# Side-chain swaps in a nanobody against a VRR-NUC protein

The target is a VRR-NUC domain-containing protein from Sphingomonadaceae: MAELEAEIEDDVVAWAVLRGWLVRKMVYPGRRGCPDRWFFKAGRLVIIEFKRAITGRLSGNQGRERKRFAEAGWTVHVVDDRDTACMLLEGKPYVRD

The starting nanobody, numbered sequentially along its chain: QVQLVESGGGSVQAGGSLRLSCAASGTISSNFYLGWFRQAPGKEREGVAALSVRRGTTYYADSVKGRFTVSLDNAKNTVYLQMNSLKPEDTALYYCAAFDINARRGGIGEILWYWGQGTQVTVSA

Co-folded model of the target and the binder:
């Protein structure tokens, strides 16, 4: 059974917090499609949208916003597993460290 | 709203063991993580270990993995940090923390934190 999106996100956020990342759950006032979690450390910014497995799709608003970010030179990473997120943040797999 | 009181700190020789305790009172929802952070003089505070109240999942800093164990006694609302194979570089002020990574205070989406006062651990060579 596929793991809940919220469990994957929570694990990654807690993992990152212990490693000194400033983490924000972001929303726009009055607009949809804000990428879920923004991770800041040592001048780096990593923006992650957590989706469960390939069958979890971005909403139309999320998809359009991701394109706008890309046009502005920023990648919104769409992630469905812990290892990918941890590799983006620290270059390490989740629990193997 | 949450109060945290640490105990169990002290001085020990390298290779020794200590167990830290943190009694939590007030409202602790299942959305909280409970854990330990430490700060040595002249260094930034760093995460040591944490545990999800809802899931029981544990998280460790790389530097303590395999040596430290975090655990929770739900009946006593007490989180523990068992520290084995202690090294001089483990010397620090250890803080118990409770944090909710999904809190939405004032619409800014920041993590909600509660901190204890700290307990000193000193490891001599």
């Amino acid at each position: 059974m596929a793991e809940l999106e919220a469990e994957i996100e929570d694990d990654v956020v807690a993992w990152a917090v212990l490693r000194g990342w400033l983490v924000r759950k972001m929303v726009y006032p009055g607009r949809r499609g804000c990428p879920d979690r923004w991770f800041f450390k040592a001048g780096r910014l990593v923006i992650i949208e957590f989706k469960r497995a390939i069958t979890g799709r971005l909403s139309g608003n999320q998809g359009r916003e991701r394109k706008r970010f890309a046009e502005a030179g920023w990648t919104v990473h769409v992630v469905d597993d812990r290892d990918t997120a941890c590799m983006l943040l620290e270059g390490k797999p989740y629990v193997r460290d | 709203q949450v109060q945290l009181v640490e105990s169990g700190g002290g001085s020990v020789q390298a290779g020794g063991s200590l167990r830290l305790s943190c009694a939590a009172s007030g409202t602790i929802s299942s959305n909280f993580y409970l854990g330990w952070f430490r700060q040595a003089p002249g260094k930034e505070r760093e995460g040591v270990a944490a545990l999800s109240v809802r899931r029981g999942t544990t998280y460790y800093a790389d530097s303590v993995k395999g040596r430290f164990t975090v655990s929770l006694d739900n009946a006593k609302n007490t989180v523990y940090l068992q520290m084995n194979s202690l090294k001089p570089e483990d010397t620090a002020l250890y803080y118990c923390a409770a944090f909710d990574i999904n809190a939405r205070r004032g619409g800014i989406g920041e993590i909600l934190w509660y901190w204890g006062q700290g307990t000193q651990v000193t490891v001599s060579a």

All structures and effects here come from computation, not experiment.

Round 1. Thr57Trp + Tyr59Phe changes the binder's CDR2, where Thr57 grazes target Asp11 and Tyr94, and Tyr59 hydrogen-bonds to Asp11 and touches Ala14. The predicted verdict is improvement, making this the baseline. Trp57 lies against target Asp11, Trp15 and Arg82, and Phe59 against Ala14, Trp15 and Leu18. The rings probably bury more greasy helix surface, while binder Tyr33 picks up hydrogen bonding to Asp11.

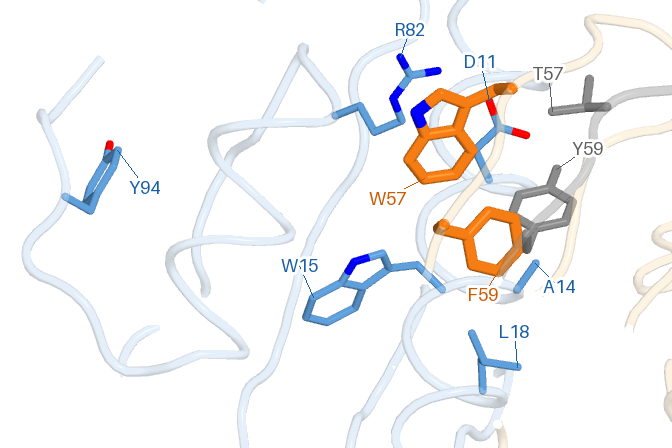
Thr57Trp + Tyr59Phe near Asp11, Trp15 and Leu18, with old side chains gray, new ones orange and target residues blue. In every panel, a dashed line is a polar contact in that particular model; a bond that most other predictions lack is treated as absent in the text.

Round 2. Tyr33Phe + Ile111Val alters CDR1's Tyr33, which hydrogen-bonds to the target's Asp10 backbone and Asp11, and CDR3's Ile111, which brushes target Val17. The pair hurts modelled binding badly. Phe33 keeps only target Ala14, while Val111 remains peripheral, so the missing hydroxyl is the likelier cause.

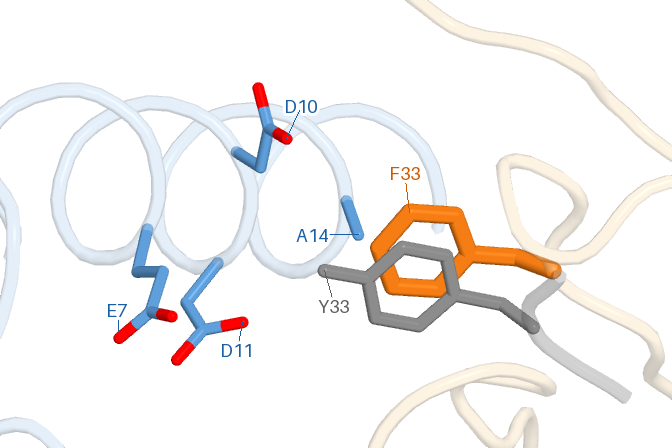
Tyr33Phe beside target Asp10, Asp11 and Ala14.

Round 3. Trp57Gln + Asn102Arg replaces the ring against target Trp15 and a CDR3 hydrogen bond to target Asp10. Against the baseline, this variant loses on predicted affinity. Arg102 forms a salt bridge with Asp10, but Gln57 hardly reaches Asp11. The new charge pair apparently cannot repay the lost packing.

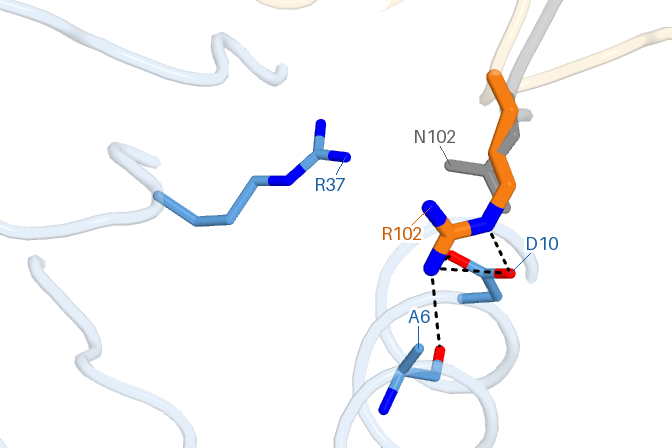
Asn102Arg with target Ala6, Asp10 and Arg37.

Round 4. Ala50Asp + Arg54Lys changes CDR2 residues that skim target Leu18 and rest on target Glu7, respectively. With both in place, expected affinity is much lower. Lys54 makes a salt bridge with Glu7, but Asp50 presses against Leu18, which binder Phe59 no longer covers. Putting a charge against a hydrophobic side chain is probably costly.

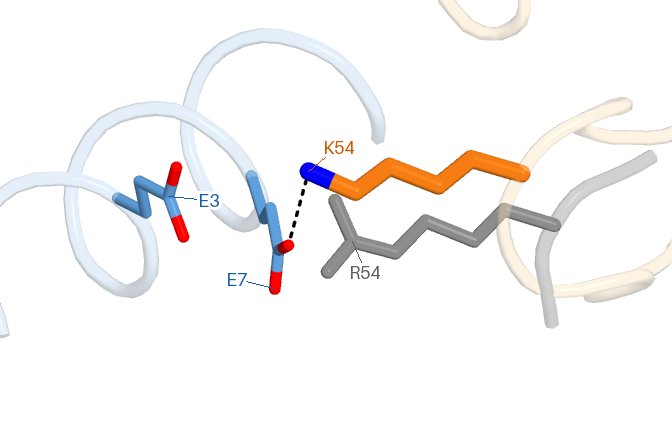
Arg54Lys near target Glu3 and Glu7.

Round 5. Tyr33Ala + Trp57Tyr shrinks both rings that flank target Asp11. Affinity is estimated to be far below the baseline's. Ala33 loses the hydrogen bonds and only grazes target Ala14, while Tyr57 keeps Asp11 and Arg82 but misses Trp15. Either loss could matter.

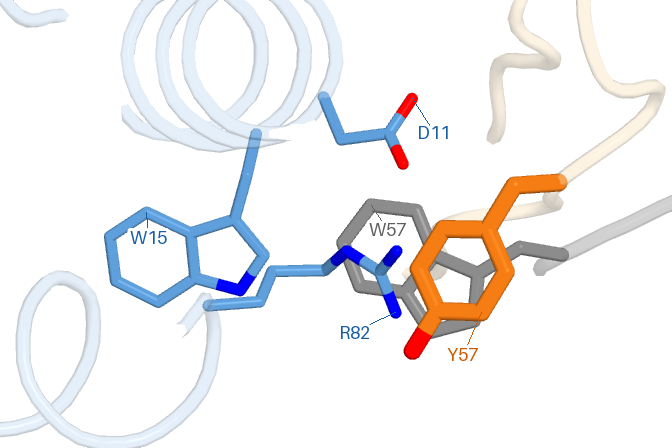
Trp57Tyr with target Asp11, Trp15 and Arg82.

Round 6. Ser52Ala + Asn102Asp swaps a CDR2 serine at the edge of target Asp11 and the asparagine hydrogen-bonded to target Asp10. The computed verdict is improvement, and this becomes the baseline. Ala52 and Asp102 only brush those same residues, while binder Ile101 regains contact with Asp10. The contacts do not really explain the gain.

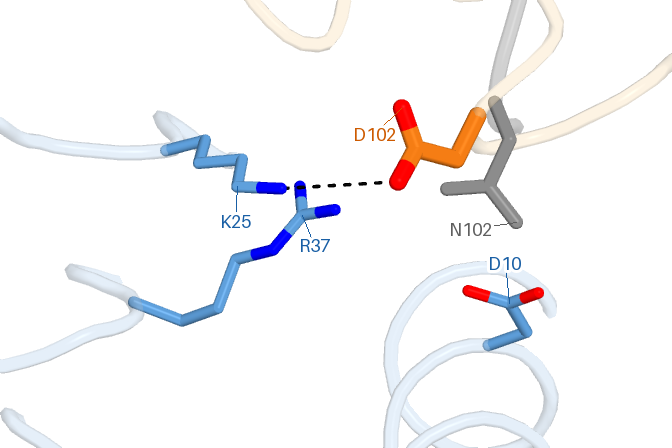
Asn102Asp among target Asp10, Lys25 and Arg37.

Round 7. Tyr33His + Phe59Gln replaces the hydrogen bonder at target Asp10 and Asp11, and the ring covering target Ala14, Trp15 and Leu18. Modelled binding suffers greatly. His33 touches Asp10 and Ala14 without hydrogen bonding. Gln59 bonds to target Arg19, but binder Asp62 loses its salt bridge there. Histidine may be too short, and glutamine too polar for this patch.

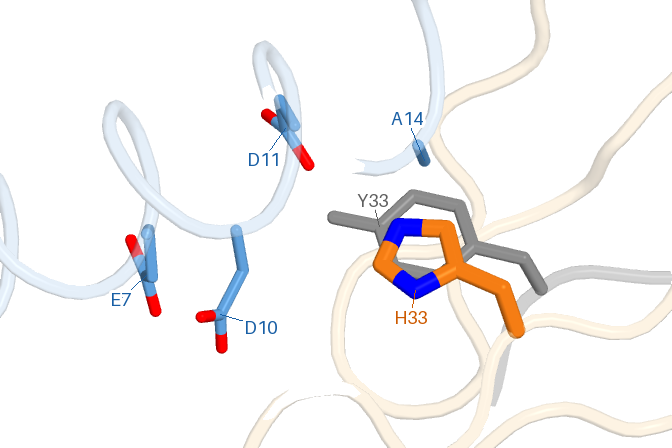
Tyr33His beside target Asp10, Asp11 and Ala14.

Round 8. Arg55Tyr + Trp57Phe removes CDR2's salt bridges to target Glu7 and Asp11, and the indole against target Trp15. The variant loses heavily to the baseline on predicted affinity. Tyr55 still touches both acids and hydrogen-bonds to Asp11, whereas Phe57 misses Trp15. The smaller ring at 57 is a plausible culprit, though lost charge may contribute.

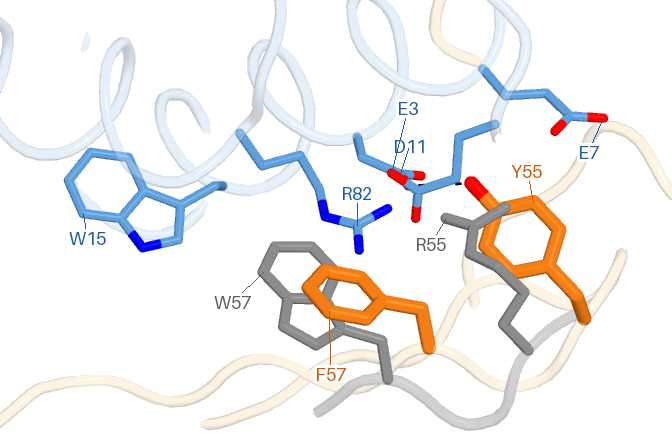
Arg55Tyr + Trp57Phe with target Glu7, Asp11, Trp15 and Arg82.

Round 9. Arg55Ala + Ile101Gly strips the same salt bridges, along with CDR3's packing against target Asp10, Val13 and Ala14. Expected affinity is about unchanged, and the baseline stays. Ala55 makes no lasting contact and Gly101 very little, but binder Asp102 now pairs with target Arg37 and binder Ala103 meets target Ala6. The loop's new contacts may offset the losses.

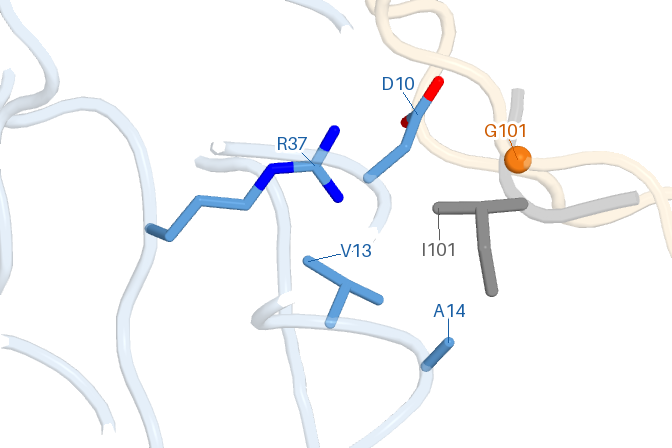
Ile101Gly near target Asp10, Val13, Ala14 and Arg37.

Round 10. Tyr33Leu + Arg54Tyr takes away the hydrogen bonds to target Asp10 and Asp11 and a salt bridge to target Glu7. Estimated affinity falls far short of the baseline's. The variant has no reliable modelled placement, so its contacts cannot be read. Losing two polar links to the acidic patch may be too much.

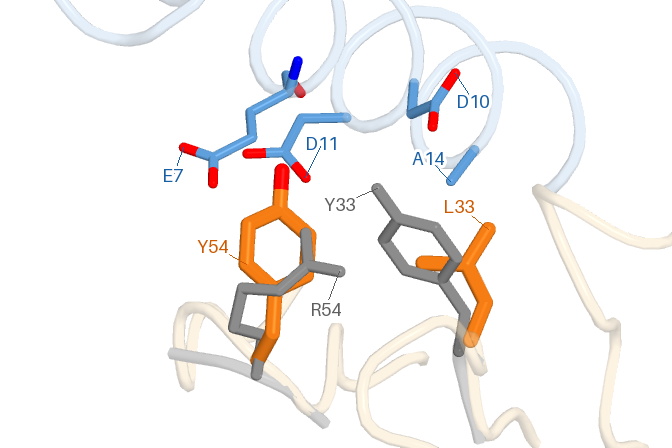
Tyr33Leu + Arg54Tyr laid onto the earlier design's pose, near target Glu7, Asp10 and Asp11.

Round 11. Tyr33Ser + Gly109Gln changes the tyrosine bonded to target Asp10 and Asp11, and a CDR3 glycine just touching target Lys25. The prediction is severe impairment. Gln109 settles against Lys25, but Ser33 merely skims target Ala14. A hydroxyl seems to be of little use without the ring that holds it within reach.

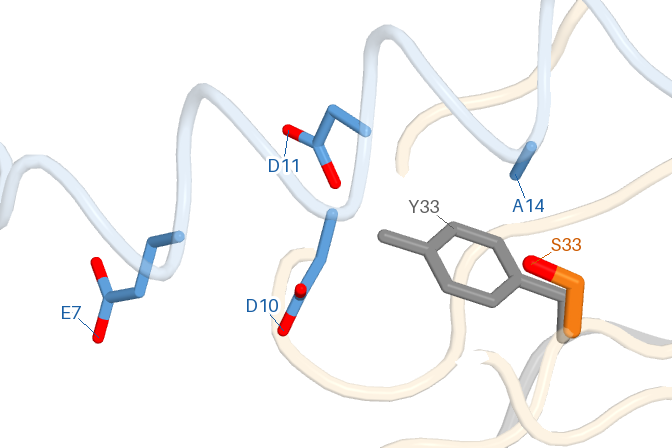
Tyr33Ser beside target Asp10, Asp11 and Ala14.

Round 12. Ile101Leu + Arg105Phe alters CDR3's packing against target Asp10, Val13 and Ala14, and its salt bridge to Asp10. The pair hurts computed binding. Leu101 keeps all three neighbors, while Phe105 finds no stable partner. That points toward the lost salt bridge, although binder Tyr33 also stops packing against Asp10.

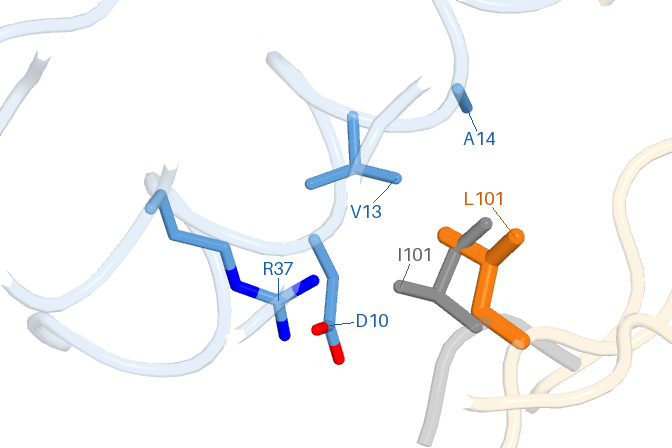
Ile101Leu with target Asp10, Val13 and Ala14.

Round 13. Trp57Thr + Phe59Tyr restores the starting residues where two rings cover target Trp15 and its neighbors. The baseline beats this variant by a wide margin on predicted affinity. Thr57 scarcely meets target Asp11, and Tyr59 hydrogen-bonds to it while leaving Trp15 and Leu18. Hydrophobic coverage appears to be worth more than that bond.

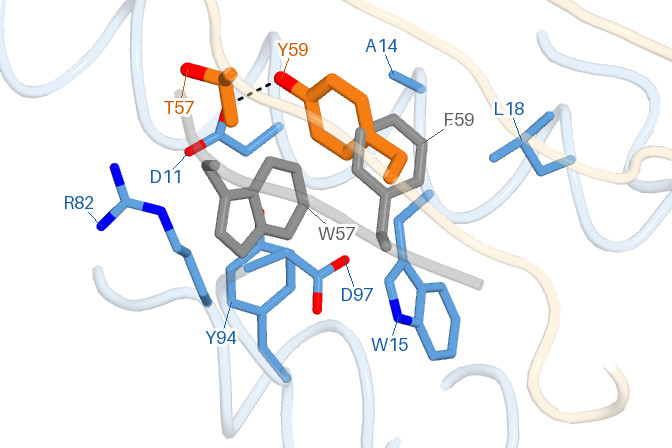
Trp57Thr + Phe59Tyr near target Asp11, Ala14, Trp15 and Leu18.

Round 14. Tyr33Phe + Phe99Leu removes the hydroxyl at target Asp10 and Asp11, and a CDR3 ring resting on target Ala14. With these swaps, expected affinity is far lower. No trustworthy binding arrangement emerges. The loss echoes round 2, which shares Phe33, but Leu99 may add to it.

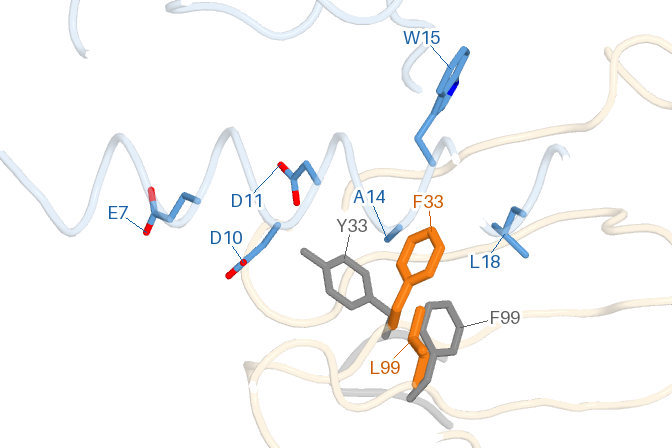
Tyr33Phe + Phe99Leu around target Asp10, Asp11 and Ala14.

Round 15. Tyr33Phe + Phe59Tyr moves a hydroxyl from the ring bonded to target Asp11 onto the ring covering target Trp15 and Leu18. Estimated affinity is much lower than the baseline's. Tyr59 bonds to Asp11, Phe33 keeps only target Ala14, and the nanobody shifts, with both 57 and 59 leaving Trp15. The two hydroxyl sites do not look interchangeable.

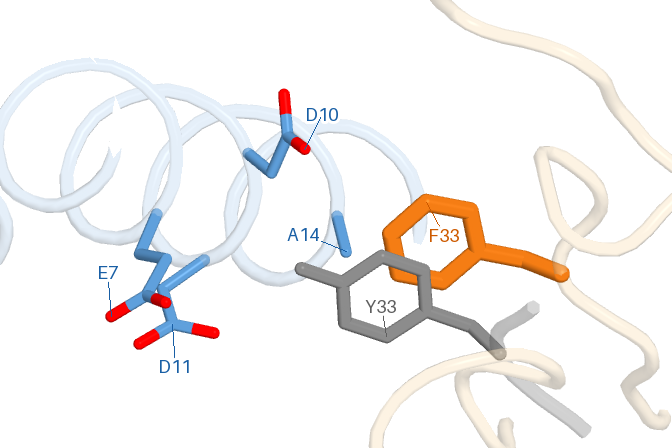
Tyr33Phe with target Glu7, Asp10, Asp11 and Ala14.

Round 16. Trp57Tyr + Gly109Arg replaces the indole against target Asp11, Trp15 and Arg82, and the glycine beside target Lys25. The computed verdict is a large impairment. Tyr57 again misses Trp15, and Arg109 brings positive charge up against Lys25. Lost packing and repulsion could both contribute.

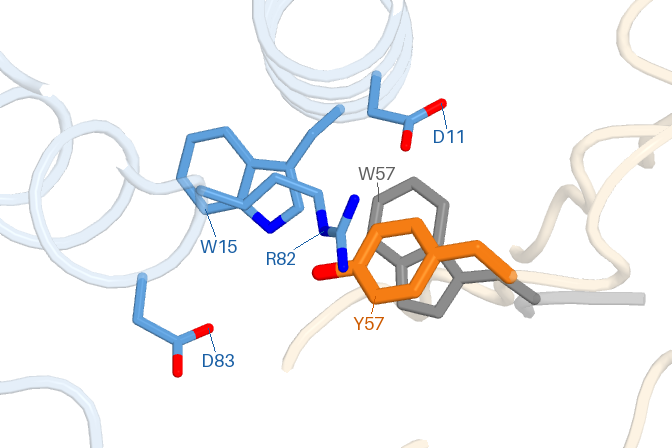
Trp57Tyr near target Asp11, Trp15 and Arg82.

The best design comes from round 6 and carries Ser52Ala + Thr57Trp + Tyr59Phe + Asn102Asp. It is predicted to bind far better than the start, with moderate confidence in the modelled interface.

Its sequence: QVQLVESGGGSVQAGGSLRLSCAASGTISSNFYLGWFRQAPGKEREGVAALAVRRGWTFYADSVKGRFTVSLDNAKNTVYLQMNSLKPEDTALYYCAAFDIDARRGGIGEILWYWGQGTQVTVSA

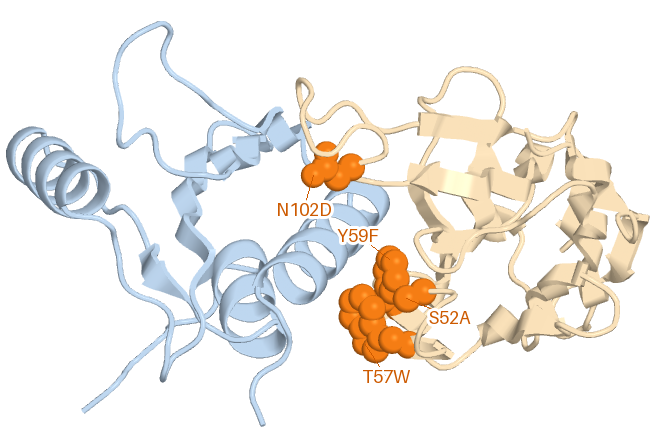
The final complex, with the target pale blue, the binder pale orange and side chains that differ from the start as orange spheres.

The predictions favor a binder that matches one target helix, acidic from Glu7 to Asp11 and hydrophobic from Val13 to Leu18. Binder position 33 wants tyrosine, whose hydroxyl reaches Asp10 and Asp11. Position 57 wants tryptophan, the only residue tried there that reaches target Trp15, and 59 wants phenylalanine over Ala14, Trp15 and Leu18. Swaps always came in pairs, so these individual preferences are inferences.

Around that core, the models favor keeping binder Arg54 and Arg105 facing the target's acids, and retaining the Ala52 and Asp102 pair. Binder Arg55 and Ile101 look more negotiable, at least together. They argue against smaller residues at 33 or 57 and polar groups at 59, and more tentatively against an acid beside target Leu18 or a positive charge beside target Lys25.